# Side-chain replacements in a minibinder against an HxlR family regulator

The target is an HxlR family transcriptional regulator from Bacillales, or possibly one domain of it: MASSNYIPKNPDTIDCNIEKTLDVIGGKWAFLVLRELFCGTRRFGELQRLIPAVSPRALTSTLRHMEEKGVLERKVYPTVPVTVEYTLTPKGEDLHQIIKEMKLWAARWT

The starting design is a 74-residue minibinder: SPEDEEDLELAERAAAALRRSLEAAENGDSDAEQERARRTFRRLFDRLKASGSPAFEVLLKEVINIIADFLGIQ

Computed backbone of the complex, before any changes:
């Protein structure tokens, strides 16, 4: 006699949103990069200065991974020398609000 | 109950592993150390989630606060 009345509480459950955040960001440096991009668009050199422990190779790898996940976009401008900027996509910006809403939820249910 | 106390200890260990993973990245610790911390967090998170333990909700709240604090989200 299976329960026929079971209905999932919410398709966007808190644990699912945490897992999505961890999966989308991924990688050693991603949270540090995300933290800095929440403050605005950054050039590669700015990110290096803001995250002094990261090597250029590791930063490049991290940015590529986050771009592949759709969290940030790389904008290339045809200046001399070429200007490359990194900014959060709408998906990346939504992470800020999602985490904030989860924090409000956690506080409400304590 | 002894089972509840064990699960709360597992939740505390999971939260500590997440904190260690984020600190290791910020401090430039070895990739192996960070990977071990992330793997430990994921294993304990999945275990508590699958068990249905009340400690899982405690862990969720801790994880949210750890991530928000790290990212500077008030």
């Amino acid at each position: 006699m299976a329960s026929s009345n079971y209905i999932p509480k919410n398709p966007d459950t808190i644990d699912c949103n945490i897992e999505k955040t961890l999966d989308v960001i991924g990688g050693k440096w991603a949270f540090l990069v995300l933290r800095e991009l929440f403050c605005g668009t950054r050039r590669f050199g700015e990110l290096q200065r803001l995250i002094p422990a990261v090597s250029p190779r590791a930063l490049t790898s991290t940015l590529r991974h986050m771009e592949e996940k759709g969290v940030l976009e790389r904008k290339v401008y045809p200046t001399v020398p070429v200007t490359v900027e990194y900014t959060l996509t709408p998906k990346g910006e939504d992470l800020h609000q999602i985490i904030k809403e989860m924090k409000l939820w956690a506080a409400r249910w304590t | 109950s002894p089972e509840d106390e064990e699960d709360l200890e597992l939740a505390e260990r999971a939260a500590a592993a997440l904190r260690r993973s984020l600190e290791a990245a910020e401090n430039g610790d070895s990739d192996a150390e960070q990977e071990r911390a992330r793997r430990t967090f994921r294993r304990l998170f999945d275990r508590l989630k699958a068990s249905g333990s009340p400690a899982f909700e405690v862990l969720l709240k801790e994880v949210i606060n750890i991530i928000a604090d790290f990212l500077g989200i008030q």

The site is largely helical. Target Ile18 and Leu22 form a nonpolar patch beside acidic Asp15 and Glu19. A target loop carrying Gly26 and Lys28 leads to Phe31, Leu34, Arg35 and Phe38, and the stretch from His96 to Trp109 completes the surface. The binder meets it with three helices and a short tail.

All structures and effects described here are computed, not measured. Each round alters the incumbent, the best design so far.

## Round 1: Phe45→Trp + Phe70→Ala

Binder Phe45, in helix 2, rests on target Ile18 and Glu19. Binder Phe70, in helix 3, touches target Phe31, Leu32 and Arg35. Carrying both replacements, the binder is predicted to attach far more firmly, and becomes the incumbent.

Trp45 keeps the old contacts, reaches target Asp15 and hydrogen-bonds to Glu19. Ala70 retains target Phe31 and a backbone hydrogen bond to Arg35. The indole's hydrogen-bond donor may suit the acidic patch, and alanine may relieve crowding, but this round cannot divide the credit.

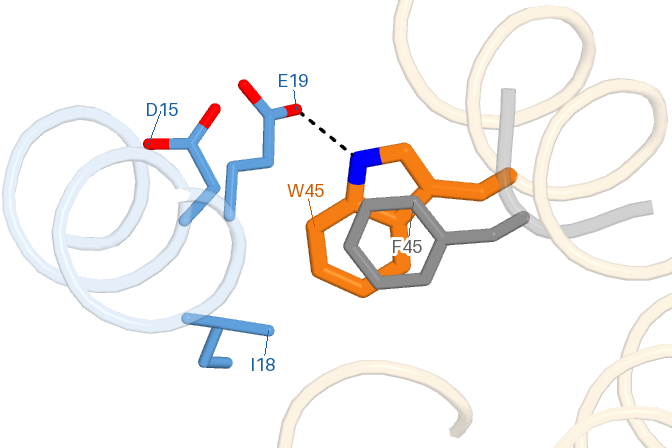
Phe45→Trp beside target Asp15, Ile18 and Glu19, with the old side chain gray, the new one orange and target residues blue. In every panel, a dashed line is a polar contact in that particular model; the text counts only contacts that most of the models share.

## Round 2: Lys61→Glu + Gln74→Phe

Binder Lys61, in helix 3, lies against target Trp105 and Ala106 and hydrogen-bonds to the Trp109 backbone. The binder's terminal Gln74 grazes target Lys103. Judged against the incumbent, the pair confers greatly diminished predicted binding.

No reliable pose emerges. Glutamate cannot donate lysine's hydrogen bond, a plausible cost, though the phenylalanine may share responsibility.

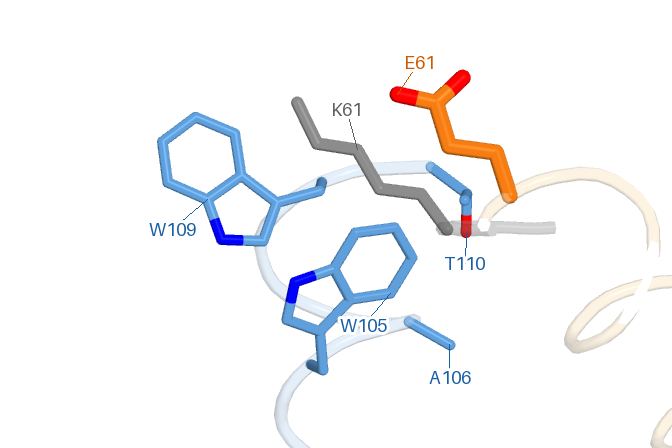
Lys61→Glu with target Trp105, Ala106, Trp109 and Thr110.

## Round 3: Ala25→Phe + Arg38→Lys

Binder Ala25, in helix 1, touches target Lys28 and Trp29. Binder Arg38, in helix 2, hydrogen-bonds to the target backbone at Leu22 and Gly26. Modelled binding deteriorates.

Phe25 meets target Trp29 and Ala53, while Lys38 bonds only to target Gly26. Hydrogen bonds elsewhere also disappear, suggesting that the binder is seated less well.

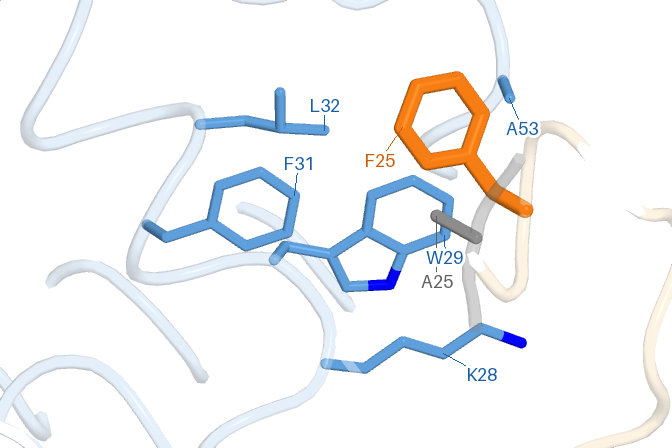
Ala25→Phe with target Lys28, Trp29, Phe31 and Ala53.

## Round 4: Leu71→Phe

Binder Leu71, at the end of helix 3, nestles among target Phe31, Leu34 and Phe38. With phenylalanine there, the binder is expected to hold far less firmly.

The ring adds target Ile25, Arg35 and Ile99, but binder Gln34 and Arg38 each lose a bond to the target backbone. It is probably too bulky to enter this pocket without shifting the binder.

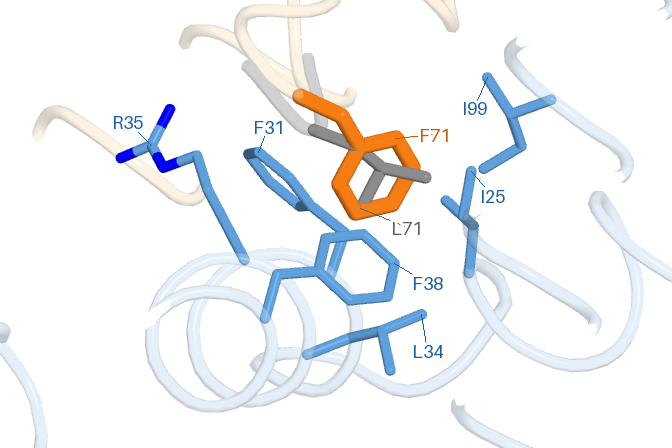
Leu71→Phe with target Ile25, Phe31, Leu34, Phe38 and Ile99.

## Round 5: Trp45→Phe + Leu71→Phe

Binder Trp45 covers target Asp15, Ile18 and Glu19, and binder Leu71 occupies its nonpolar pocket. Relative to the incumbent, the two phenylalanines confer much weaker computed binding.

Phe45 touches only target Ile18, losing the bond to Glu19, and Phe71 spreads as before. Since Phe71 is very costly alone, the price of reverting position 45 remains unclear.

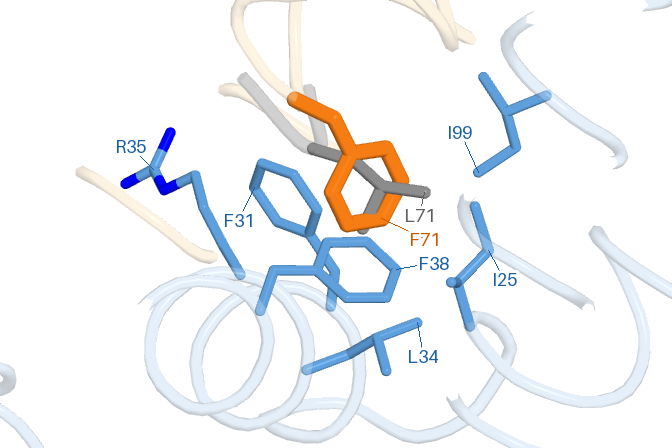
Leu71→Phe in the double variant, with target Phe31, Leu34, Arg35 and Phe38.

## Round 6: Ala70→Tyr

Binder Ala70 touches target Phe31 and bonds through its backbone to target Arg35. Predicted binding deteriorates sharply.

Tyrosine keeps both interactions, so the contacts do not explain the loss. The result does fit the idea that removing a ring here helps in round 1.

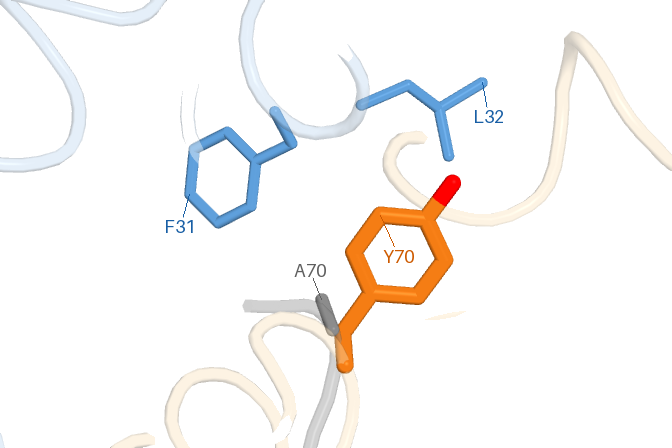
Ala70→Tyr with target Phe31 and Leu32.

## Round 7: Lys61→Arg + Leu71→Phe

Binder Lys61 engages target Trp105, Ala106 and Trp109, and binder Leu71 meets target Phe31, Leu34 and Phe38. With both replaced, the binder is predicted to attach far less firmly.

Its placement is uncertain. Phe71 could account for the loss, leaving arginine's effect unknown.

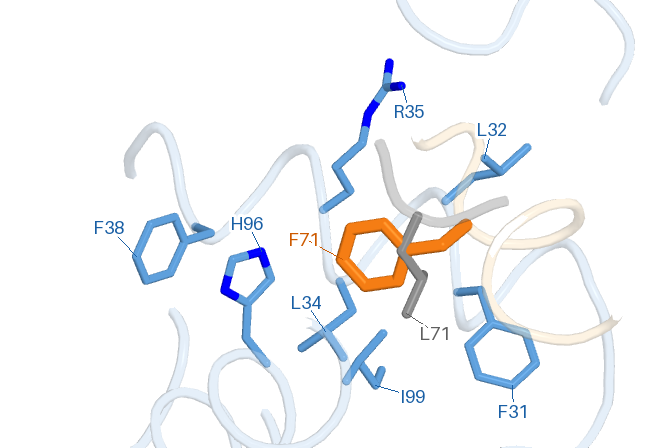
Leu71→Phe with target Phe31, Leu34, Phe38, His96 and Ile99.

## Round 8: Ala24→Trp + Ile73→Thr

Binder Ala24, in helix 1, scarcely reaches target Lys28. In the binder's tail, Ile73 sits against target Phe38, His96, Ile99 and Lys100, its backbone bonded to Lys103. Against the incumbent, the pair confers greatly reduced modelled binding.

Trp24 leans on target Lys28, but Thr73 retains only target His96 and Lys100. A smaller, polar residue probably covers the nonpolar surface poorly, although its effect is not isolated.

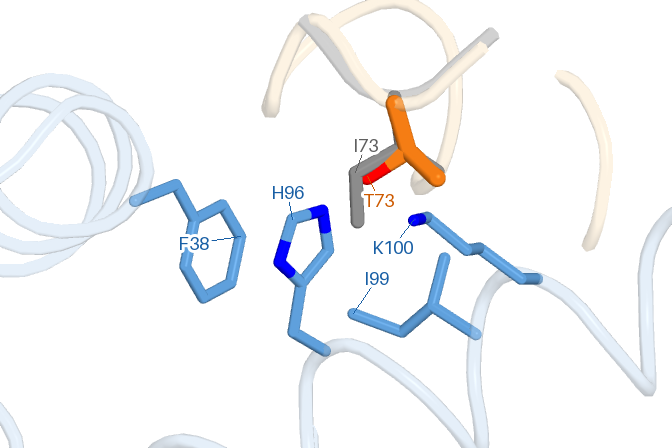
Ile73→Thr with target Phe38, His96, Ile99 and Lys100.

## Round 9: Leu22→Phe + Asp31→Glu

Binder Leu22, in helix 1, touches target Ile25. Binder Asp31, in helix 2, forms a salt bridge with target Lys28. Computed binding declines.

Phe22 adds target Phe31 and Glu31 keeps the bridge, but hydrogen bonds from other binder residues to target Gly26 and Lys28 vanish. Disturbed contact with this loop may outweigh the added packing.

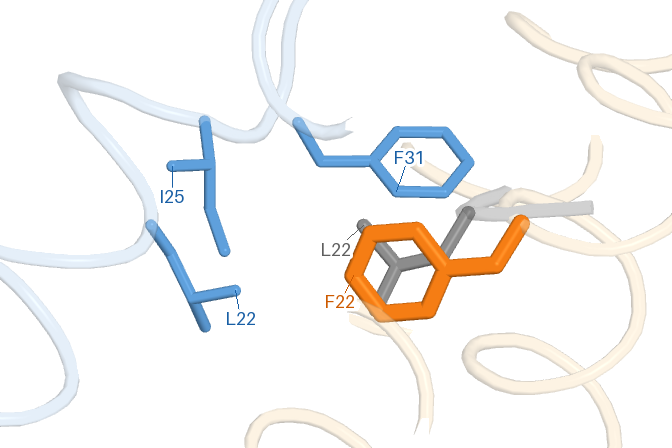
Binder Leu22→Phe with target Leu22, Ile25 and Phe31.

## Round 10: Ile67→Lys + Ile73→Asn

Binder Ile67, in helix 3, contacts target Thr21, Leu22 and Ile99, while binder Ile73 covers the patch around target Phe38 and Ile99. The variant is expected to attach much less firmly.

No dependable arrangement is found. Burying charged and polar groups against nonpolar surfaces is the likely penalty.

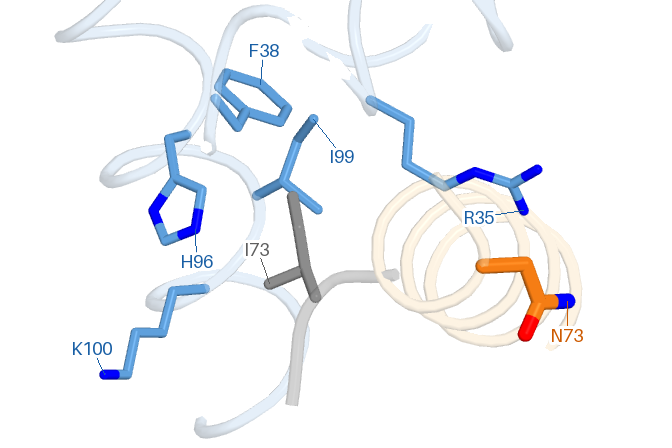
Ile73→Asn, laid onto the incumbent's pose, with target Phe38, His96, Ile99 and Lys100.

## Round 11: Gln34→Glu + Leu71→Asn

Binder Gln34, in helix 2, touches target Lys28 and bonds to the Gly26 backbone. Binder Leu71 fills the pocket beside target Leu34. Compared with the incumbent, the pair confers far poorer predicted binding.

The pose is unresolved. Either change could be responsible: glutamate lacks glutamine's donor, and asparagine brings an amide into an oily pocket.

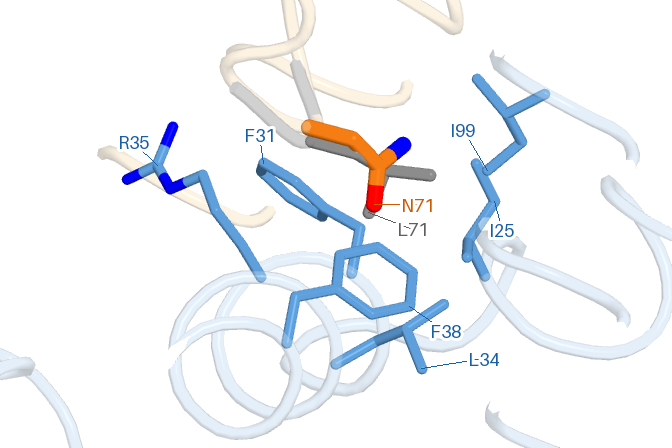
Leu71→Asn with target Phe31, Leu34, Phe38 and Ile99.

## Round 12: Leu22→Tyr + Leu71→Trp

Binder Leu22 meets target Ile25, and binder Leu71 meets target Phe31, Leu34 and Phe38. Modelled binding falls steeply.

There is no trustworthy pose to inspect. A pocket that disfavors phenylalanine probably has too little room for tryptophan, though the tyrosine may also matter.

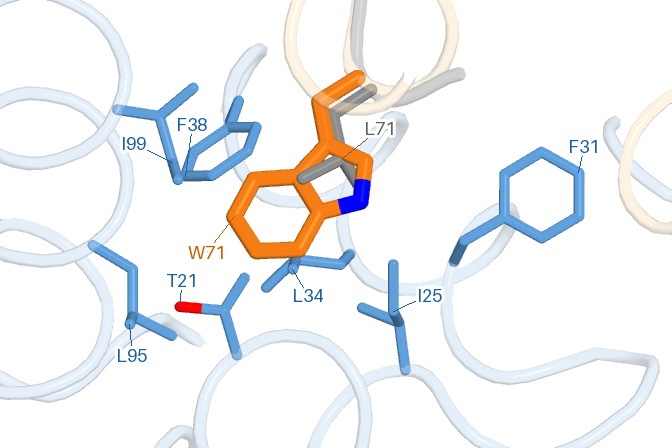
Leu71→Trp with target Ile25, Phe31, Leu34, Phe38 and Leu95.

## Round 13: Ala70→Met

Binder Ala70 offers just a methyl side chain beside target Phe31. Carrying methionine, the binder is predicted to attach less firmly.

The local contacts persist, while binder Arg38 loses its bond to target Leu22. The cause is unclear, but methionine and tyrosine together suggest that position 70 tolerates bulk poorly.

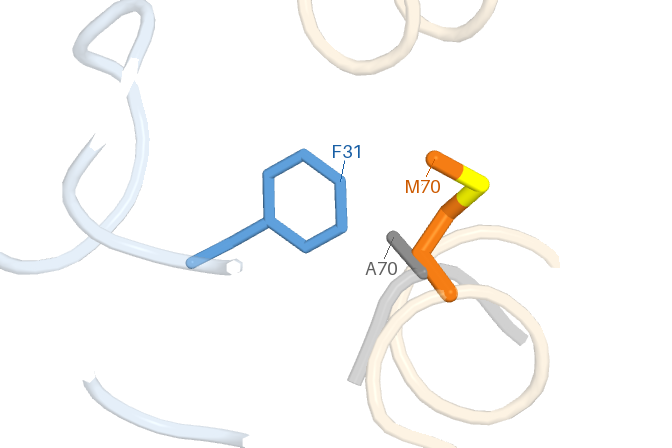
Ala70→Met with target Phe31.

## Round 14: Arg38→Trp

Binder Arg38 lies on target Leu22 and bonds to the backbone there and at Gly26. Judged against the incumbent, tryptophan confers improved predicted binding, and it is carried forward.

Trp38 gives up those bonds and lies across target Leu22, Ile25 and Gly26, while binder Arg42 gains a salt bridge to target Glu19. Broad nonpolar coverage seems to repay the lost hydrogen bonds.

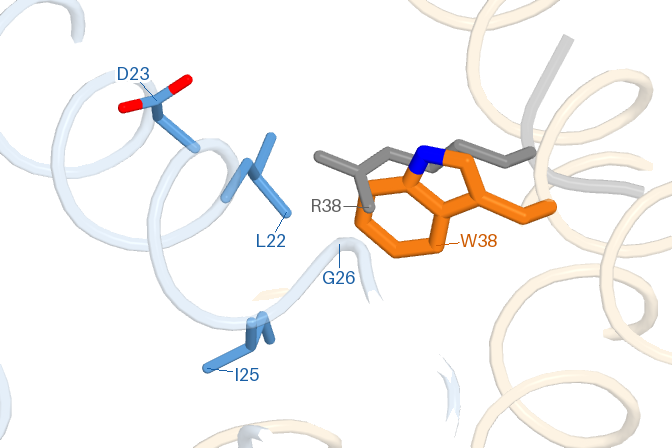
Arg38→Trp with target Leu22, Asp23, Ile25 and Gly26.

## Round 15: Ile67→Phe + Gly72→Tyr

Binder Ile67 now touches target Thr21 and Ile25, and Gly72 in the binder's tail skims target Arg35. Computed binding deteriorates.

Phe67 adds target Ile18 and Leu22, and Tyr72 hydrogen-bonds to target Arg35. These gains leave the decline unexplained; crowding or the loss of glycine's flexibility may contribute.

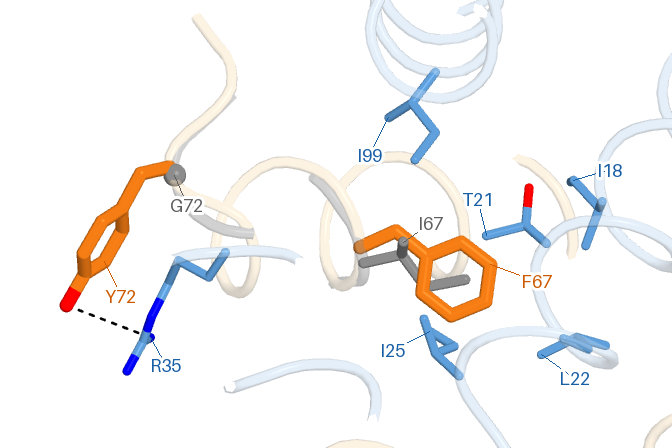
Ile67→Phe + Gly72→Tyr with target Ile18, Thr21, Leu22, Ile25 and Arg35.

## Round 16: Leu22→Phe

In this incumbent, binder Leu22 touches target Phe31. With phenylalanine, the binder is expected to attach about as firmly, and the incumbent stays.

The ring also reaches target Ile25. There appears to be room for it, but little reward.

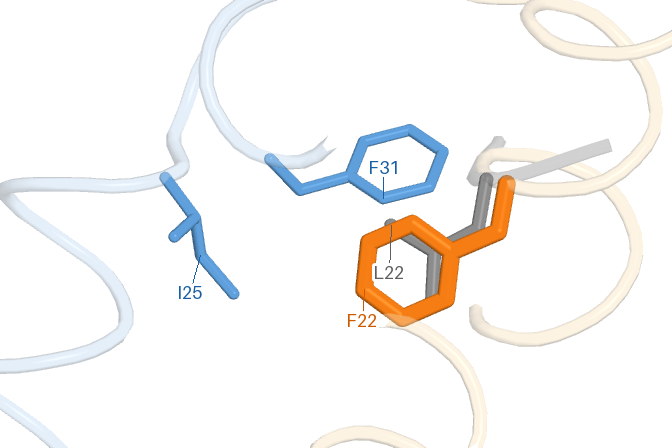
Leu22→Phe with target Ile25 and Phe31.

## Round 17: Ala24→Gln + Asp46→Tyr

Binder Ala24 brushes target Lys28, and binder Asp46, in helix 2, sits near the like charge of target Glu19. Against the incumbent, the pair confers greatly diminished modelled binding.

Gln24 remains peripheral. Tyr46 contacts target Glu19, which loses its salt bridge to binder Arg42. That loss may outweigh any relief of repulsion, though neither replacement is tested alone.

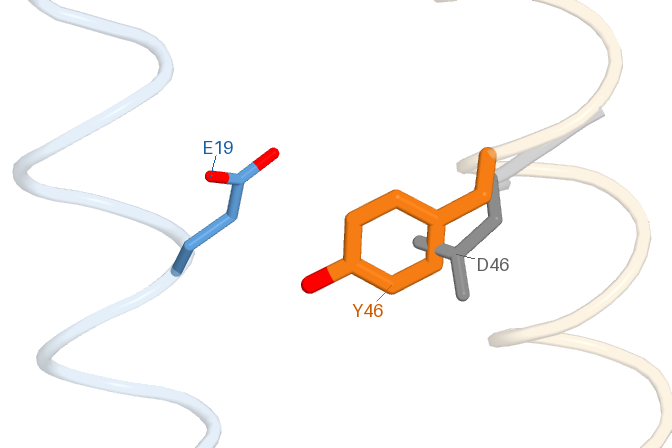
Asp46→Tyr with target Glu19.

## Round 18: Leu22→Phe + Leu60→Lys

Binder Leu22 touches target Phe31, and binder Leu60, in helix 3, touches target Ile14, Ile18 and Trp105. Predicted binding improves, and both replacements enter the incumbent.

Phe22 again adds target Ile25. Lys60 stays against target Ile18 and forms a salt bridge with Asp15. Because Phe22 alone changes little, lysine probably supplies the gain, its hydrocarbon stem and charged tip suiting the border between nonpolar and acidic surface.

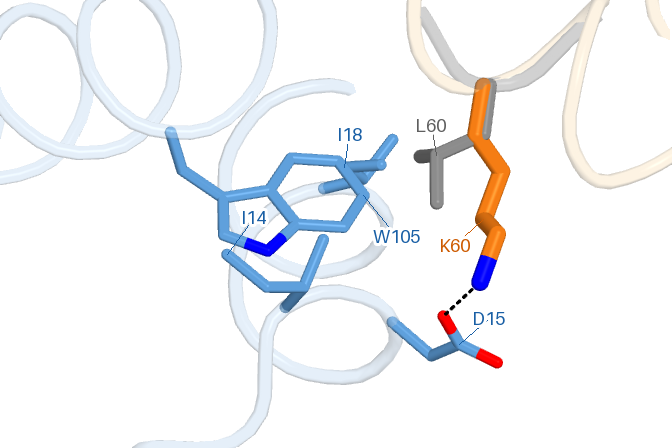
Leu60→Lys with target Ile14, Asp15, Ile18 and Trp105.

## Round 19: Arg42→Met + Asn65→Tyr

Binder Arg42, in helix 2, pairs with target Glu19, and binder Asn65, in helix 3, just reaches target Lys103. The variant is predicted to attach with about equal firmness, and is not kept.

Met42 loses the salt bridge. Tyr65 lies on target Lys103 and Ala106 and bonds to the Ala107 backbone. Loss and gain may cancel, or both may be small.

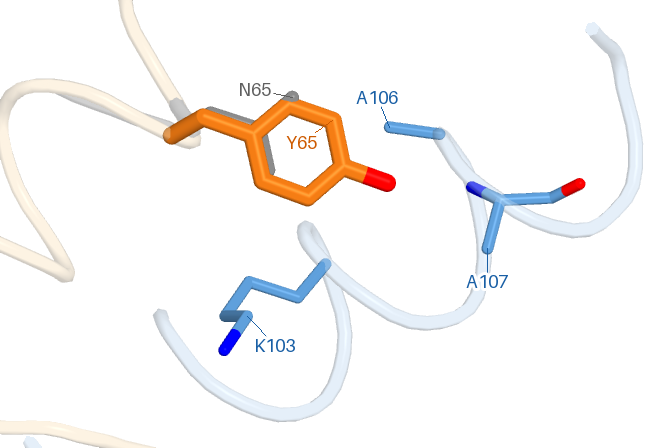
Asn65→Tyr with target Lys103, Ala106 and Ala107.

## The resulting design

The best design carries Leu22→Phe + Arg38→Trp + Phe45→Trp + Leu60→Lys + Phe70→Ala. Its interface is modelled with confidence, and its predicted binding is far stronger than the starting design's.

Its sequence is: SPEDEEDLELAERAAAALRRSFEAAENGDSDAEQERAWRTFRRLWDRLKASGSPAFEVLKKEVINIIADALGIQ

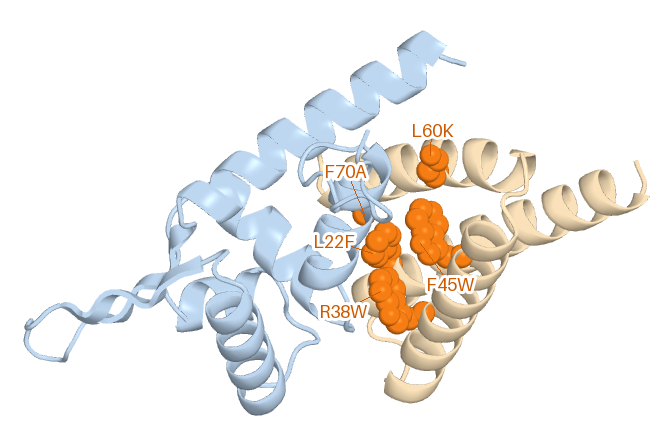
The final complex, with the target pale blue, the binder pale orange and side chains that differ from the start as orange spheres.

## What this target wants from a binder

The predictions favor an aliphatic core on binder helix 3 and the tail: Ile64 against target Ile18 and Trp105, Ile67 against target Leu22 and Ile25, and Leu71 and Ile73 around target Phe38. Every variant replacing Leu71 fares much worse, and phenylalanine does so alone. Binder position 70 does best small, as alanine.

On binder helix 2, they favor tryptophan at 38, over target Leu22 and Gly26, and probably at 45, where it can both cover target Ile18 and bond to Glu19. At the edges, the favored design pairs binder Lys60 with target Asp15 and keeps binder Lys61 bonded to the backbone of target Trp109. Binder position 22 accepts leucine or phenylalanine.

The predictions discourage extra bulk at binder positions 70 and 71. On the weaker evidence of paired replacements, they also discourage polar residues at 67, 71 and 73, and an acid at 61. Added contact alone is a poor guide, since several larger side chains touch more of the target in designs whose predicted binding is weaker.